The target is a DUF4286 family protein from a Betaproteobacteria bacterium: MKEPKFFLVVRFWIAPGGAQQVMKWLEGGHIQEVMRQPGFISVRRLKLPEEDATGGWSAHCMLYGIESRAHYEQYLANQQLHAKFSKEREPFATKLRIERFAGEVDFSL

The starting antibody Fv, numbered sequentially along its heavy (HC) and light (LC) chains: VH: QVQLQQSDAELVKPGASVKISCKASGYTFDNMYIHWVKQKPEQGLEWIGYINLEDGLTKYNEKFKGKATLTADKSSSTAYMQLNSLTSEDSAVYFCKMIFKDYWGQGTTLTVSS VL: DIVMTQSQKFMSTSLGNRVSVTCKASQNIDVSLAWFQQKPGQSPKTLIYSASSRHSGVPDRFTGSGSGTDFTLTINNVQSEDLAEYFCQQWEDSSLTFGGGTKLEIK

Co-folded model of the target and the binder:
Amino acid sequence: MKEPKFFLVVRFWIAPGGAQQVMKWLEGGHIQEVMRQPGFISVRRLKLPEEDATGGWSAHCMLYGIESRAHYEQYLANQQLHAKFSKEREPFATKLRIERFAGEVDFSL
Amino acid sequence: QVQLQQSDAELVKPGASVKISCKASGYTFDNMYIHWVKQKPEQGLEWIGYINLEDGLTKYNEKFKGKATLTADKSSSTAYMQLNSLTSEDSAVYFCKMIFKDYWGQGTTLTVSS
Amino acid sequence: DIVMTQSQKFMSTSLGNRVSVTCKASQNIDVSLAWFQQKPGQSPKTLIYSASSRHSGVPDRFTGSGSGTDFTLTINNVQSEDLAEYFCQQWEDSSLTFGGGTKLEIK
């Protein structure tokens, strides 16, 4: 029922041969743990066009719908959670690149 | 254009320490790994370790534990490698590199001379 | 540790010929292999990533092949500017290891 007023966008790239391993980690607990954080209300994953892929790496994007900017800031401030996620990503140090940005919804239909 | 810019060549005495920098431009720090590589004249390339620029998490080649210390300054987008207790065996060219898009720094020559 | 072996230290050829540089991994690395060119006094330049994909700006006379443990860089129609050393590199296990290099000389 709630419409998200804020979005976290996580662009990521996966090295050839790494997709099953990374996606298993994402779908097997990581996404669910993010969605349990206060104010997280929707998630979508996109496969991106080949021109965004480089070096044979596939390009993807997670779109997290969040209730408010305040909830996003609470998420960012959770240092223990982010340290846990960083540790979990170590097996993918050569196979996973991430870039994040976020923004407030300023138009909807 | 993406670039890894390293600090200038160093000439140092045995027993000293040196700190080599690698500045990333055109990148975000989100889960970004910088790898360090040693090349001696007429010898192969050796991996030293990596640092995750987002949070400073490191992994080292066992051979370089105690010799090299990797750090990062997120505010300046810069990775650092400190080499301690220098000997002539540490004379080499040191590169930083990134696996994603496969960029190399220009290299930093270290000469350890008595 | 994954050991990368380039059994040929030196190779000699003539302009226009075809040469093959080989690299063997001590265990299965799937396609987690890159090939680099290095000229004296220069940084390595990536030719091939992920075993067979050419890096931006690399001439199509450079081709990479193989998977698993056996990999080949092939240089067709060798040019004078191809005088260099060629290294393979793996990244399968979140560490990097490199082949010992193959110096290409042009007669």

Every structure and outcome here is computed, and none comes from a binding experiment.

We begin with LC Tyr49Phe/Ser50Phe. LC Tyr49, in the framework, rests on the target's Gly55, while LC Ser50, in CDR-L2, touches the target's Pro16 and hydrogen-bonds to the Gly55 backbone. The candidate ranks worse than the start. LC Phe50 spreads over the target's loop from Gly55 to Trp57 but cannot form that bond, and the extra packing may not repay the loss.

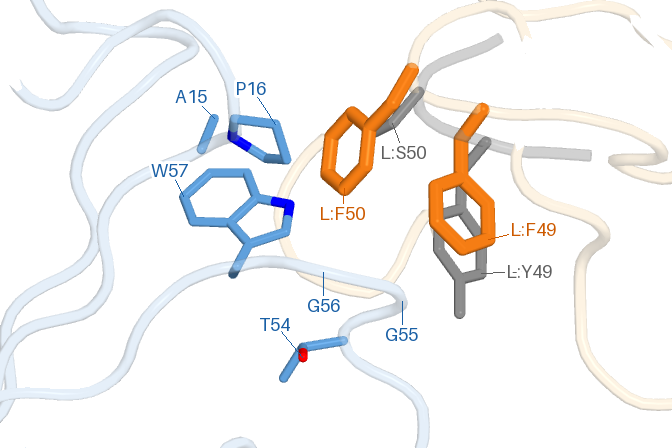
LC Tyr49Phe/Ser50Phe beside target Pro16, Gly55 and Trp57, with old side chains gray, new ones orange and target residues blue. The close-ups each come from a single predicted structure, whose polar contacts are dashed; the discussion ignores those that don't recur across predictions.

Next is HC Ile99Ser/Phe100Val, in CDR-H3. HC Ile99 only grazes the target, whereas HC Phe100 lies against its Trp13, Thr54, Trp57 and Arg97. The candidate ranks about level with the start, which we keep. HC Val100 makes no lasting contact, but HC Ser99 hydrogen-bonds to target Arg97, perhaps compensating.

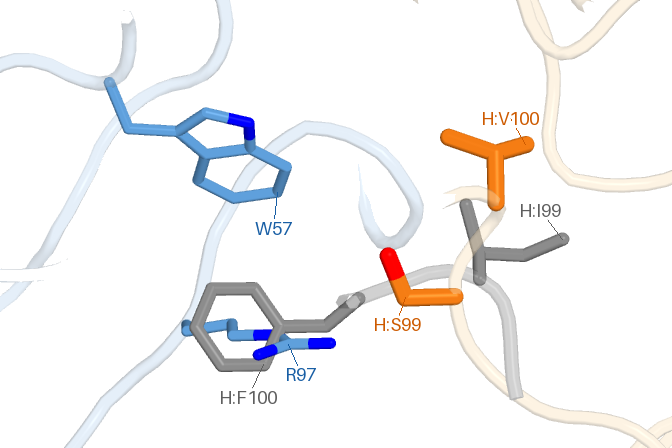
HC Ile99Ser/Phe100Val near target Trp57 and Arg97, with the old binder laid onto the new pose.

In CDR-H1, consider HC Asn31Pro/Tyr33Phe. HC Asn31 hydrogen-bonds to the target's Arg89 and Leu96 backbone, and HC Tyr33 touches its Ala93. Predicted affinity falls sharply, and the complex cannot be modelled reliably. Proline removes hydrogen-bonding groups and constrains the loop, a plausible cause, although the lost tyrosine hydroxyl could matter too.

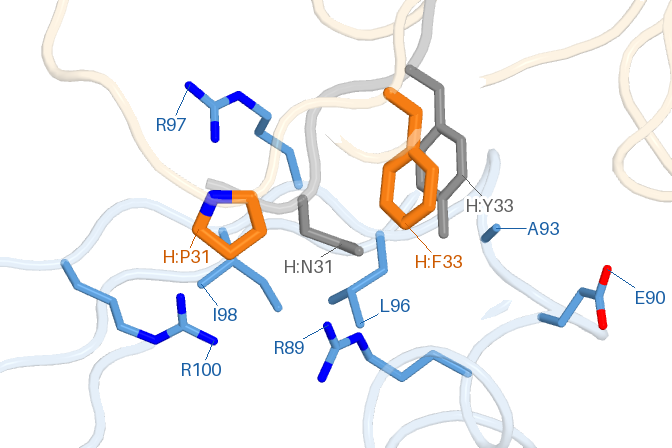
HC Asn31Pro/Tyr33Phe with target Arg89, Ala93 and Leu96.

Now we combine HC His35Ser/Asn52Gln/Glu54Asn with LC Tyr49Glu. HC His35 and Asn52 skim the target's Thr94 and Ser86, respectively. HC Glu54 forms salt bridges with its Arg89 and Arg100, and LC Tyr49 covers its Gly55. This scores below the start. None of the replacements makes more than a glancing contact, and the lost salt bridges are one possible reason.

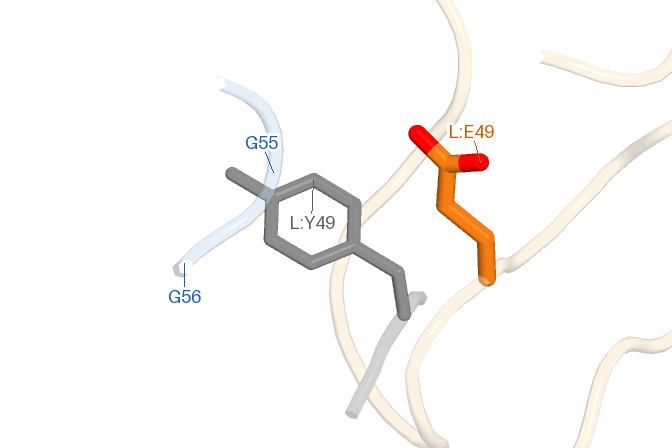
LC Tyr49Glu beside target Gly55 and Gly56.

Take HC Thr28Arg with LC Ser94Thr. HC Thr28 touches the target's Glu99 and bonds through its backbone to target Arg97. LC Ser94, in CDR-L3, hydrogen-bonds to the backbone of target Glu90 and Pro91. The pair is computed to be favorable and becomes the running best. LC Thr94 trades those bonds for packing against target Pro91 and Ala93. HC Arg28 only brushes Glu99, though their opposite charges may help.

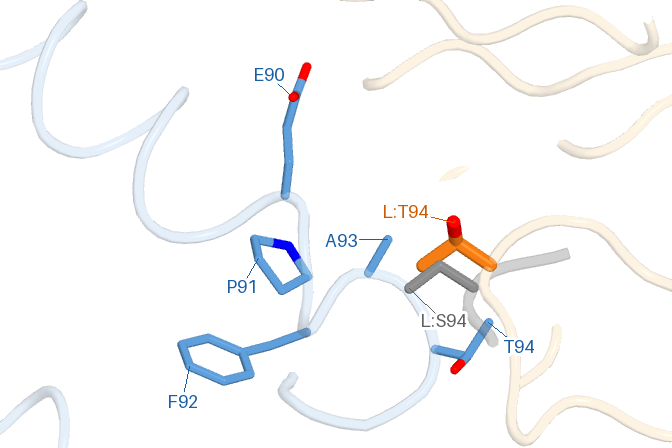
LC Ser94Thr among target Glu90, Pro91 and Ala93.

On that background come HC Met32Leu and LC Trp91Phe. HC Met32 now has no stable contact, while LC Trp91 touches the target's Ala15 and Thr94. The candidate ranks better, and both mutations carry forward. HC Leu32 meets target Arg97, and LC Phe91 keeps its packing and backbone bond with Thr94. HC Arg28 also gains hydrogen bonds to target Arg97 and Arg100, so a better-seated CDR-H1 may contribute.

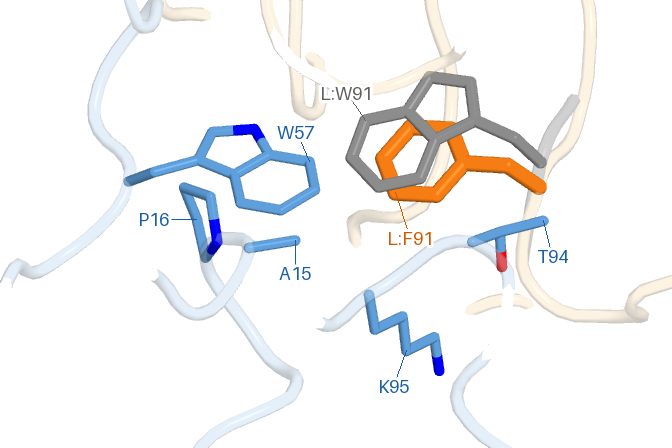
LC Trp91Phe near target Ala15 and Thr94.

We turn to HC Leu32Gln/Leu57Gly. These leucines lean on the target's Arg97 and helical Glu90, respectively. The change is predicted to be very damaging. HC Gln32 hydrogen-bonds to Arg97, but HC Gly57 has no side chain to offer the helix, and HC Arg28 loses its bonds. Giving up two hydrophobic contacts probably costs more than one polar bond returns.

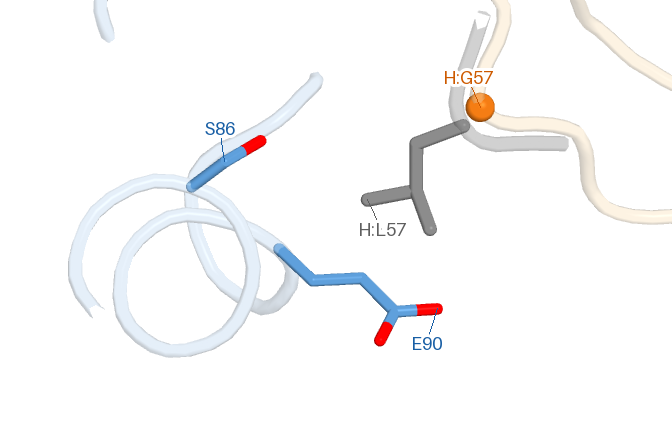
HC Leu57Gly opposite target Ser86 and Glu90.

The following candidate pairs HC Thr58Asn with LC Glu92Tyr. HC Thr58 is just within reach of the target's Glu90, and LC Glu92 forms a salt bridge with its Lys95. It scores below the running best. HC Asn58 stays peripheral, and LC Tyr92 holds Lys95 only through a backbone bond, which points to the missing charge pair.

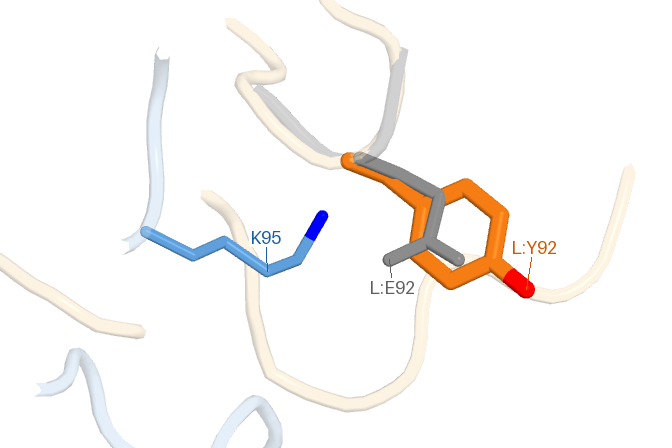
LC Glu92Tyr beside target Lys95.

What about HC Asp30Ile with LC Tyr49Glu? HC Asp30 has a salt bridge to the target's Arg100 and a backbone bond to its Arg97, while LC Tyr49 now grazes target Thr54 and Gly55. The pair is predicted to be tolerated, with no real gain, and is not kept. HC Ile30 packs against target Ile98 and Arg100 and pairs backbone to backbone with Ile98. LC Glu49 settles on Gly55. These contacts seem to balance the lost salt bridge.

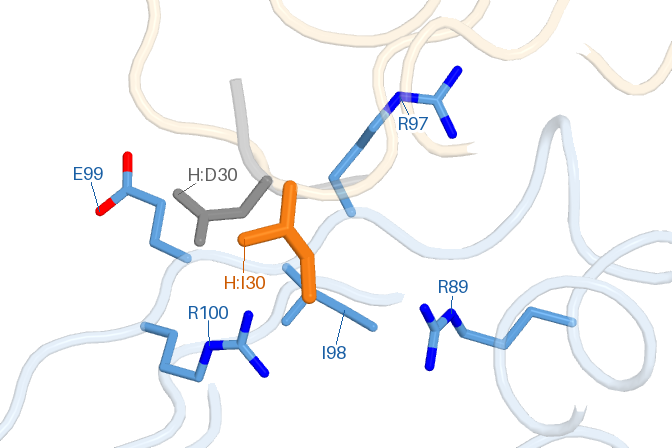
HC Asp30Ile along the target strand from Arg97 to Arg100.

Then we have HC Arg28Asn with LC Val31Tyr. HC Arg28 lies against the target's Glu99 and bonds to its Arg97 and Arg100, and LC Val31 touches its Pro16. The candidate ranks far worse. HC Asn28 scarcely reaches Glu99, while LC Tyr31 still meets Pro16. The shorter, neutral HC side chain may be responsible, though the bulky tyrosine cannot be excluded.

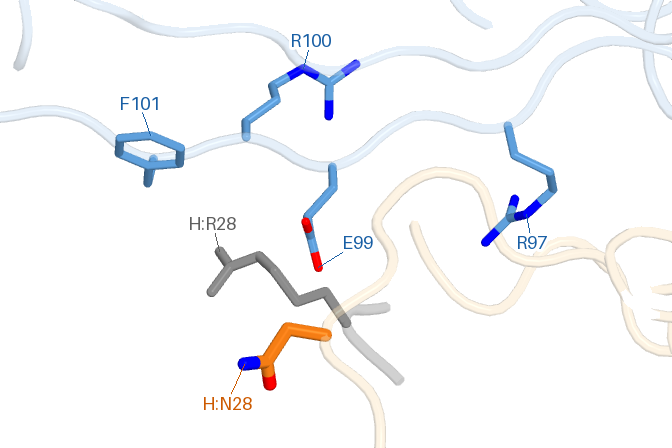
HC Arg28Asn near target Arg97, Glu99 and Arg100.

HC Arg28Thr/Asp30Asn changes two residues that contact the target's Arg97, Glu99 and Arg100. Predicted affinity falls steeply. HC Thr28 keeps only a faint touch on Glu99, and HC Asn30 bonds to the Arg100 backbone without a salt bridge. Both charges facing this strand are gone, apparently with too little packing in exchange.

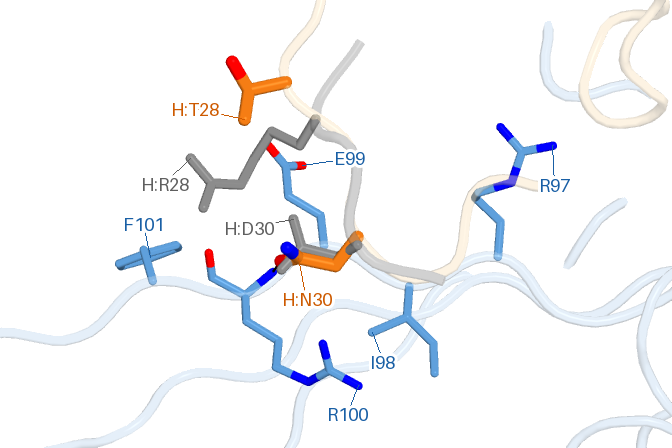
HC Arg28Thr/Asp30Asn facing target Arg97, Glu99 and Arg100.

Next come HC Leu32Val and LC Tyr49Val, at residues that rest on the target's Arg97 and skim its Thr54 and Gly55, respectively. The result is computed to be unfavorable. LC Val49 packs on Gly55, but HC Val32 loses hold of Arg97, and HC Arg28 again sheds its bonds. Valine may be too short to support this part of CDR-H1.

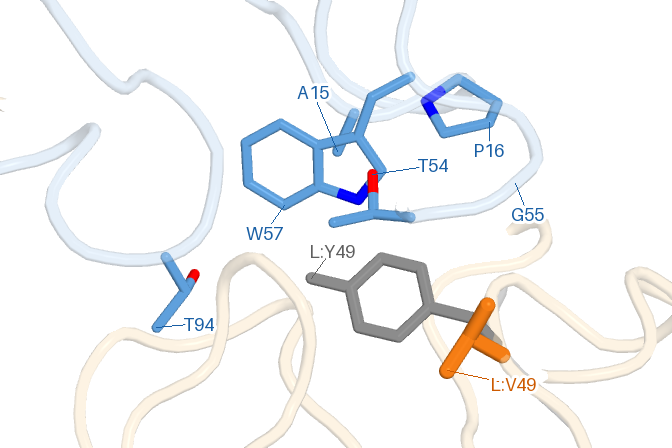
LC Tyr49Val near target Thr54, Gly55 and Trp57.

Now consider HC Asp30Lys with LC Ser53Leu. HC Asp30 pairs with the target's Arg100, and LC Ser53 touches its Gly55. This scores far below the running best. LC Leu53 reaches target Pro16 and Gly56, but HC Lys30 makes only glancing contact with the strand. Placing a positive charge beside Arg100 is a likely liability.

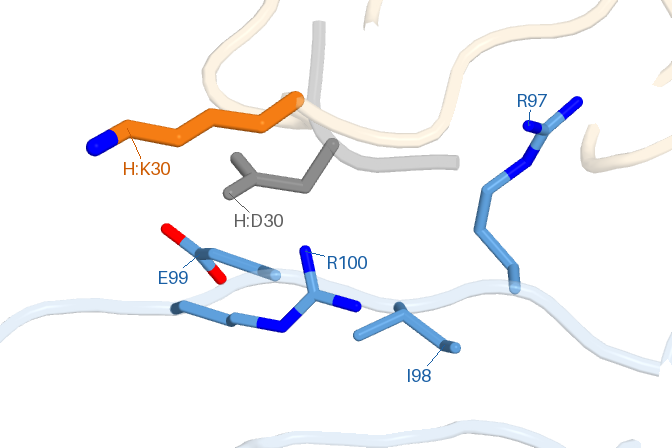
HC Asp30Lys near target Ile98 and Arg100.

Another candidate joins HC Asp55Leu to LC Asp30Pro/Val31His/Phe91Trp. HC Asp55 hydrogen-bonds to the target's Ser86. LC Asp30 brushes its Gly17, LC Val31 rests on its Pro16, and LC Phe91 holds its Thr94. The set is computed to be strongly unfavorable. HC Leu55 replaces the bond with packing, LC Pro30 and His31 largely disengage, and LC Trp91 keeps the Thr94 contacts. The cost could lie at the target's helix, its Pro16 loop or both.

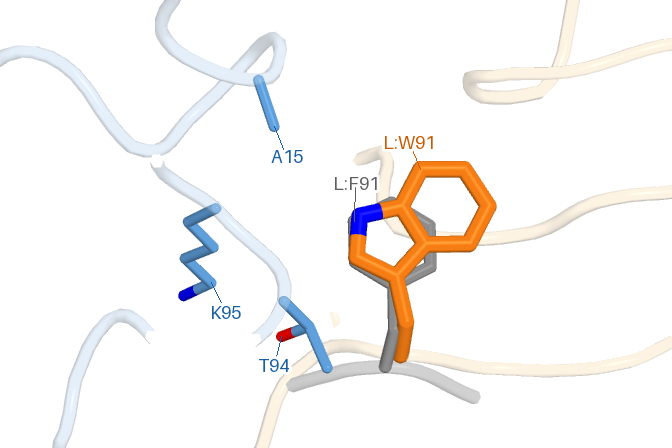
LC Phe91Trp beside target Ala15, Thr94 and Lys95.

We move to HC Asp30Ile/Asn52Gln with LC Tyr49Glu/Ser50Thr. HC Asp30 bridges to the target's Arg100, and HC Asn52 grazes its Ser86. LC Tyr49 skims its Gly55, and LC Ser50 now touches only its Pro16. Predicted affinity rises, and this becomes the running best. HC Ile30 and LC Glu49 behave as they did in their neutral pairing, which points to the two additions. HC Gln52 remains marginal, whereas LC Thr50 both touches Pro16 and bonds to the Gly55 backbone, making it the likelier contributor.

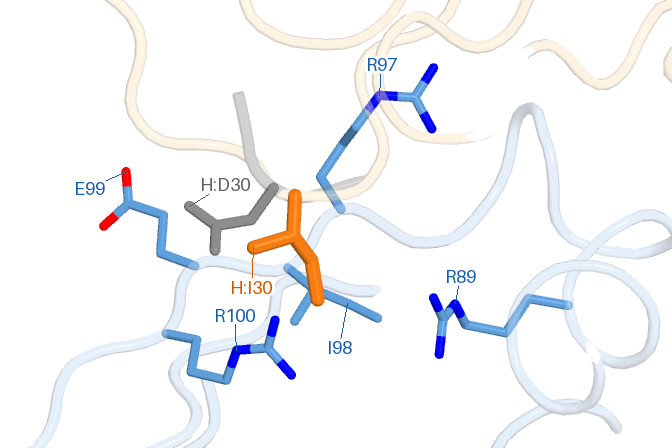
HC Asp30Ile against target Ile98 and Arg100.

From there we try HC Arg28Lys/Tyr33Pro with LC Ser32Asn/Glu49Asp. HC Arg28 touches the target's Glu99, and HC Tyr33 now bonds to its Glu90 while packing against its Ala93 and Arg97. LC Ser32 skirts target Pro16 and Lys95, and LC Glu49 sits on Gly55. The candidate ranks much worse. LC Asn32 and Asp49 gain contacts with target Gly17 and Trp57, respectively, but both new HC residues disengage. HC Ile30 loses its backbone pairing too, suggesting a disrupted CDR-H1.

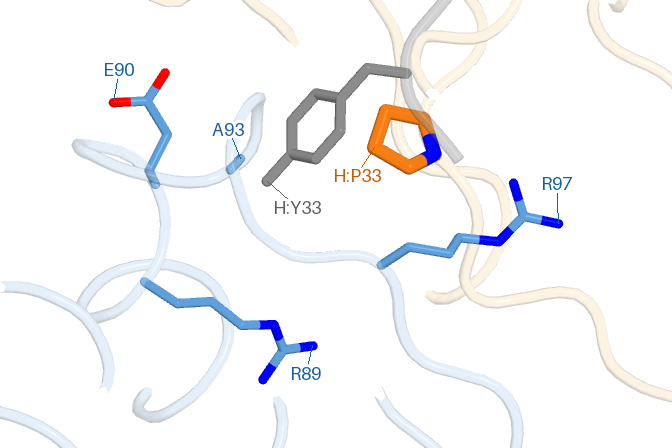
HC Tyr33Pro opposite target Glu90, Ala93 and Arg97.

Consider HC Phe100Ser with LC Glu92Ser. The phenylalanine contacts the target's Trp13, Thr54, Trp57 and Arg97, and the glutamate pairs with its Lys95. This is predicted to be severely damaging. HC Ser100 retains only Arg97, and LC Ser92 hardly reaches Lys95. Since an earlier candidate tolerated losing the ring, the broken salt bridge or the combined loss may explain the drop.

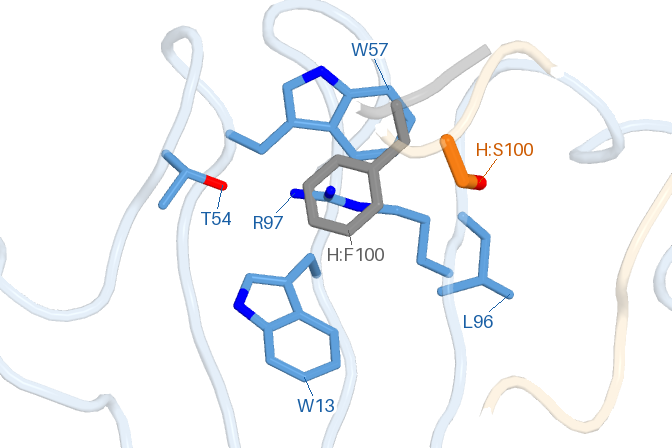
HC Phe100Ser among target Trp13, Thr54, Trp57 and Arg97.

The overall best carries HC Thr28Arg/Asp30Ile/Met32Leu/Asn52Gln and LC Tyr49Glu/Ser50Thr/Trp91Phe/Ser94Thr. It ranks far better than the start and has a confidently modelled interface.

Its sequence is: VH: QVQLQQSDAELVKPGASVKISCKASGYRFINLYIHWVKQKPEQGLEWIGYIQLEDGLTKYNEKFKGKATLTADKSSSTAYMQLNSLTSEDSAVYFCKMIFKDYWGQGTTLTVSS VL: DIVMTQSQKFMSTSLGNRVSVTCKASQNIDVSLAWFQQKPGQSPKTLIETASSRHSGVPDRFTGSGSGTDFTLTINNVQSEDLAEYFCQQFEDTSLTFGGGTKLEIK

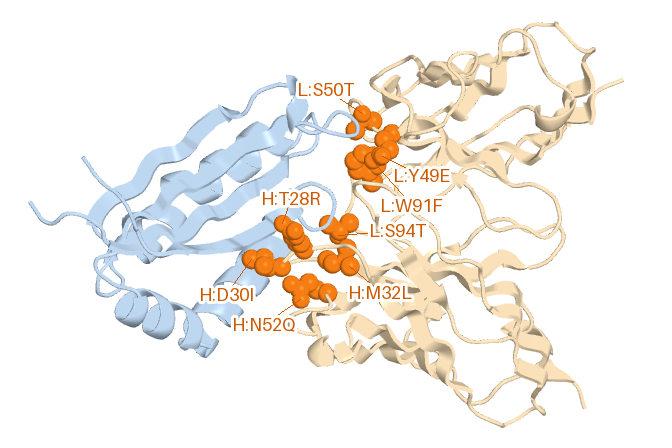
The whole final complex, target pale blue and binder pale orange, with side chains that differ from the start as orange spheres.

So what does this target want? Because the mutations came in groups, these preferences are inferences. Along its strand from Leu96 to Arg100, the predictions favor arginine at HC 28, isoleucine or aspartate at HC 30, hydrogen-bonding asparagine at HC 31 and leucine at HC 32, with HC Phe29 packing alongside. At its helix, they favor HC Tyr33 and Tyr50 bonding to Glu90, HC Asp55 bonding to Ser86, and hydrophobic cover from HC Leu57. HC Phe100 covers the target's two tryptophans, though valine is tolerated there alongside HC Ser99.

For the target's loops, the predictions favor a small hydroxyl side chain at LC 50, compact valine at LC 31, an aromatic ring at LC 91, threonine at LC 94 and a negative charge at LC 92 facing Lys95. They disfavor proline in CDR-H1, a positive charge at HC 30, a bulky ring at LC 50, and giving up a salt bridge without new packing to replace it.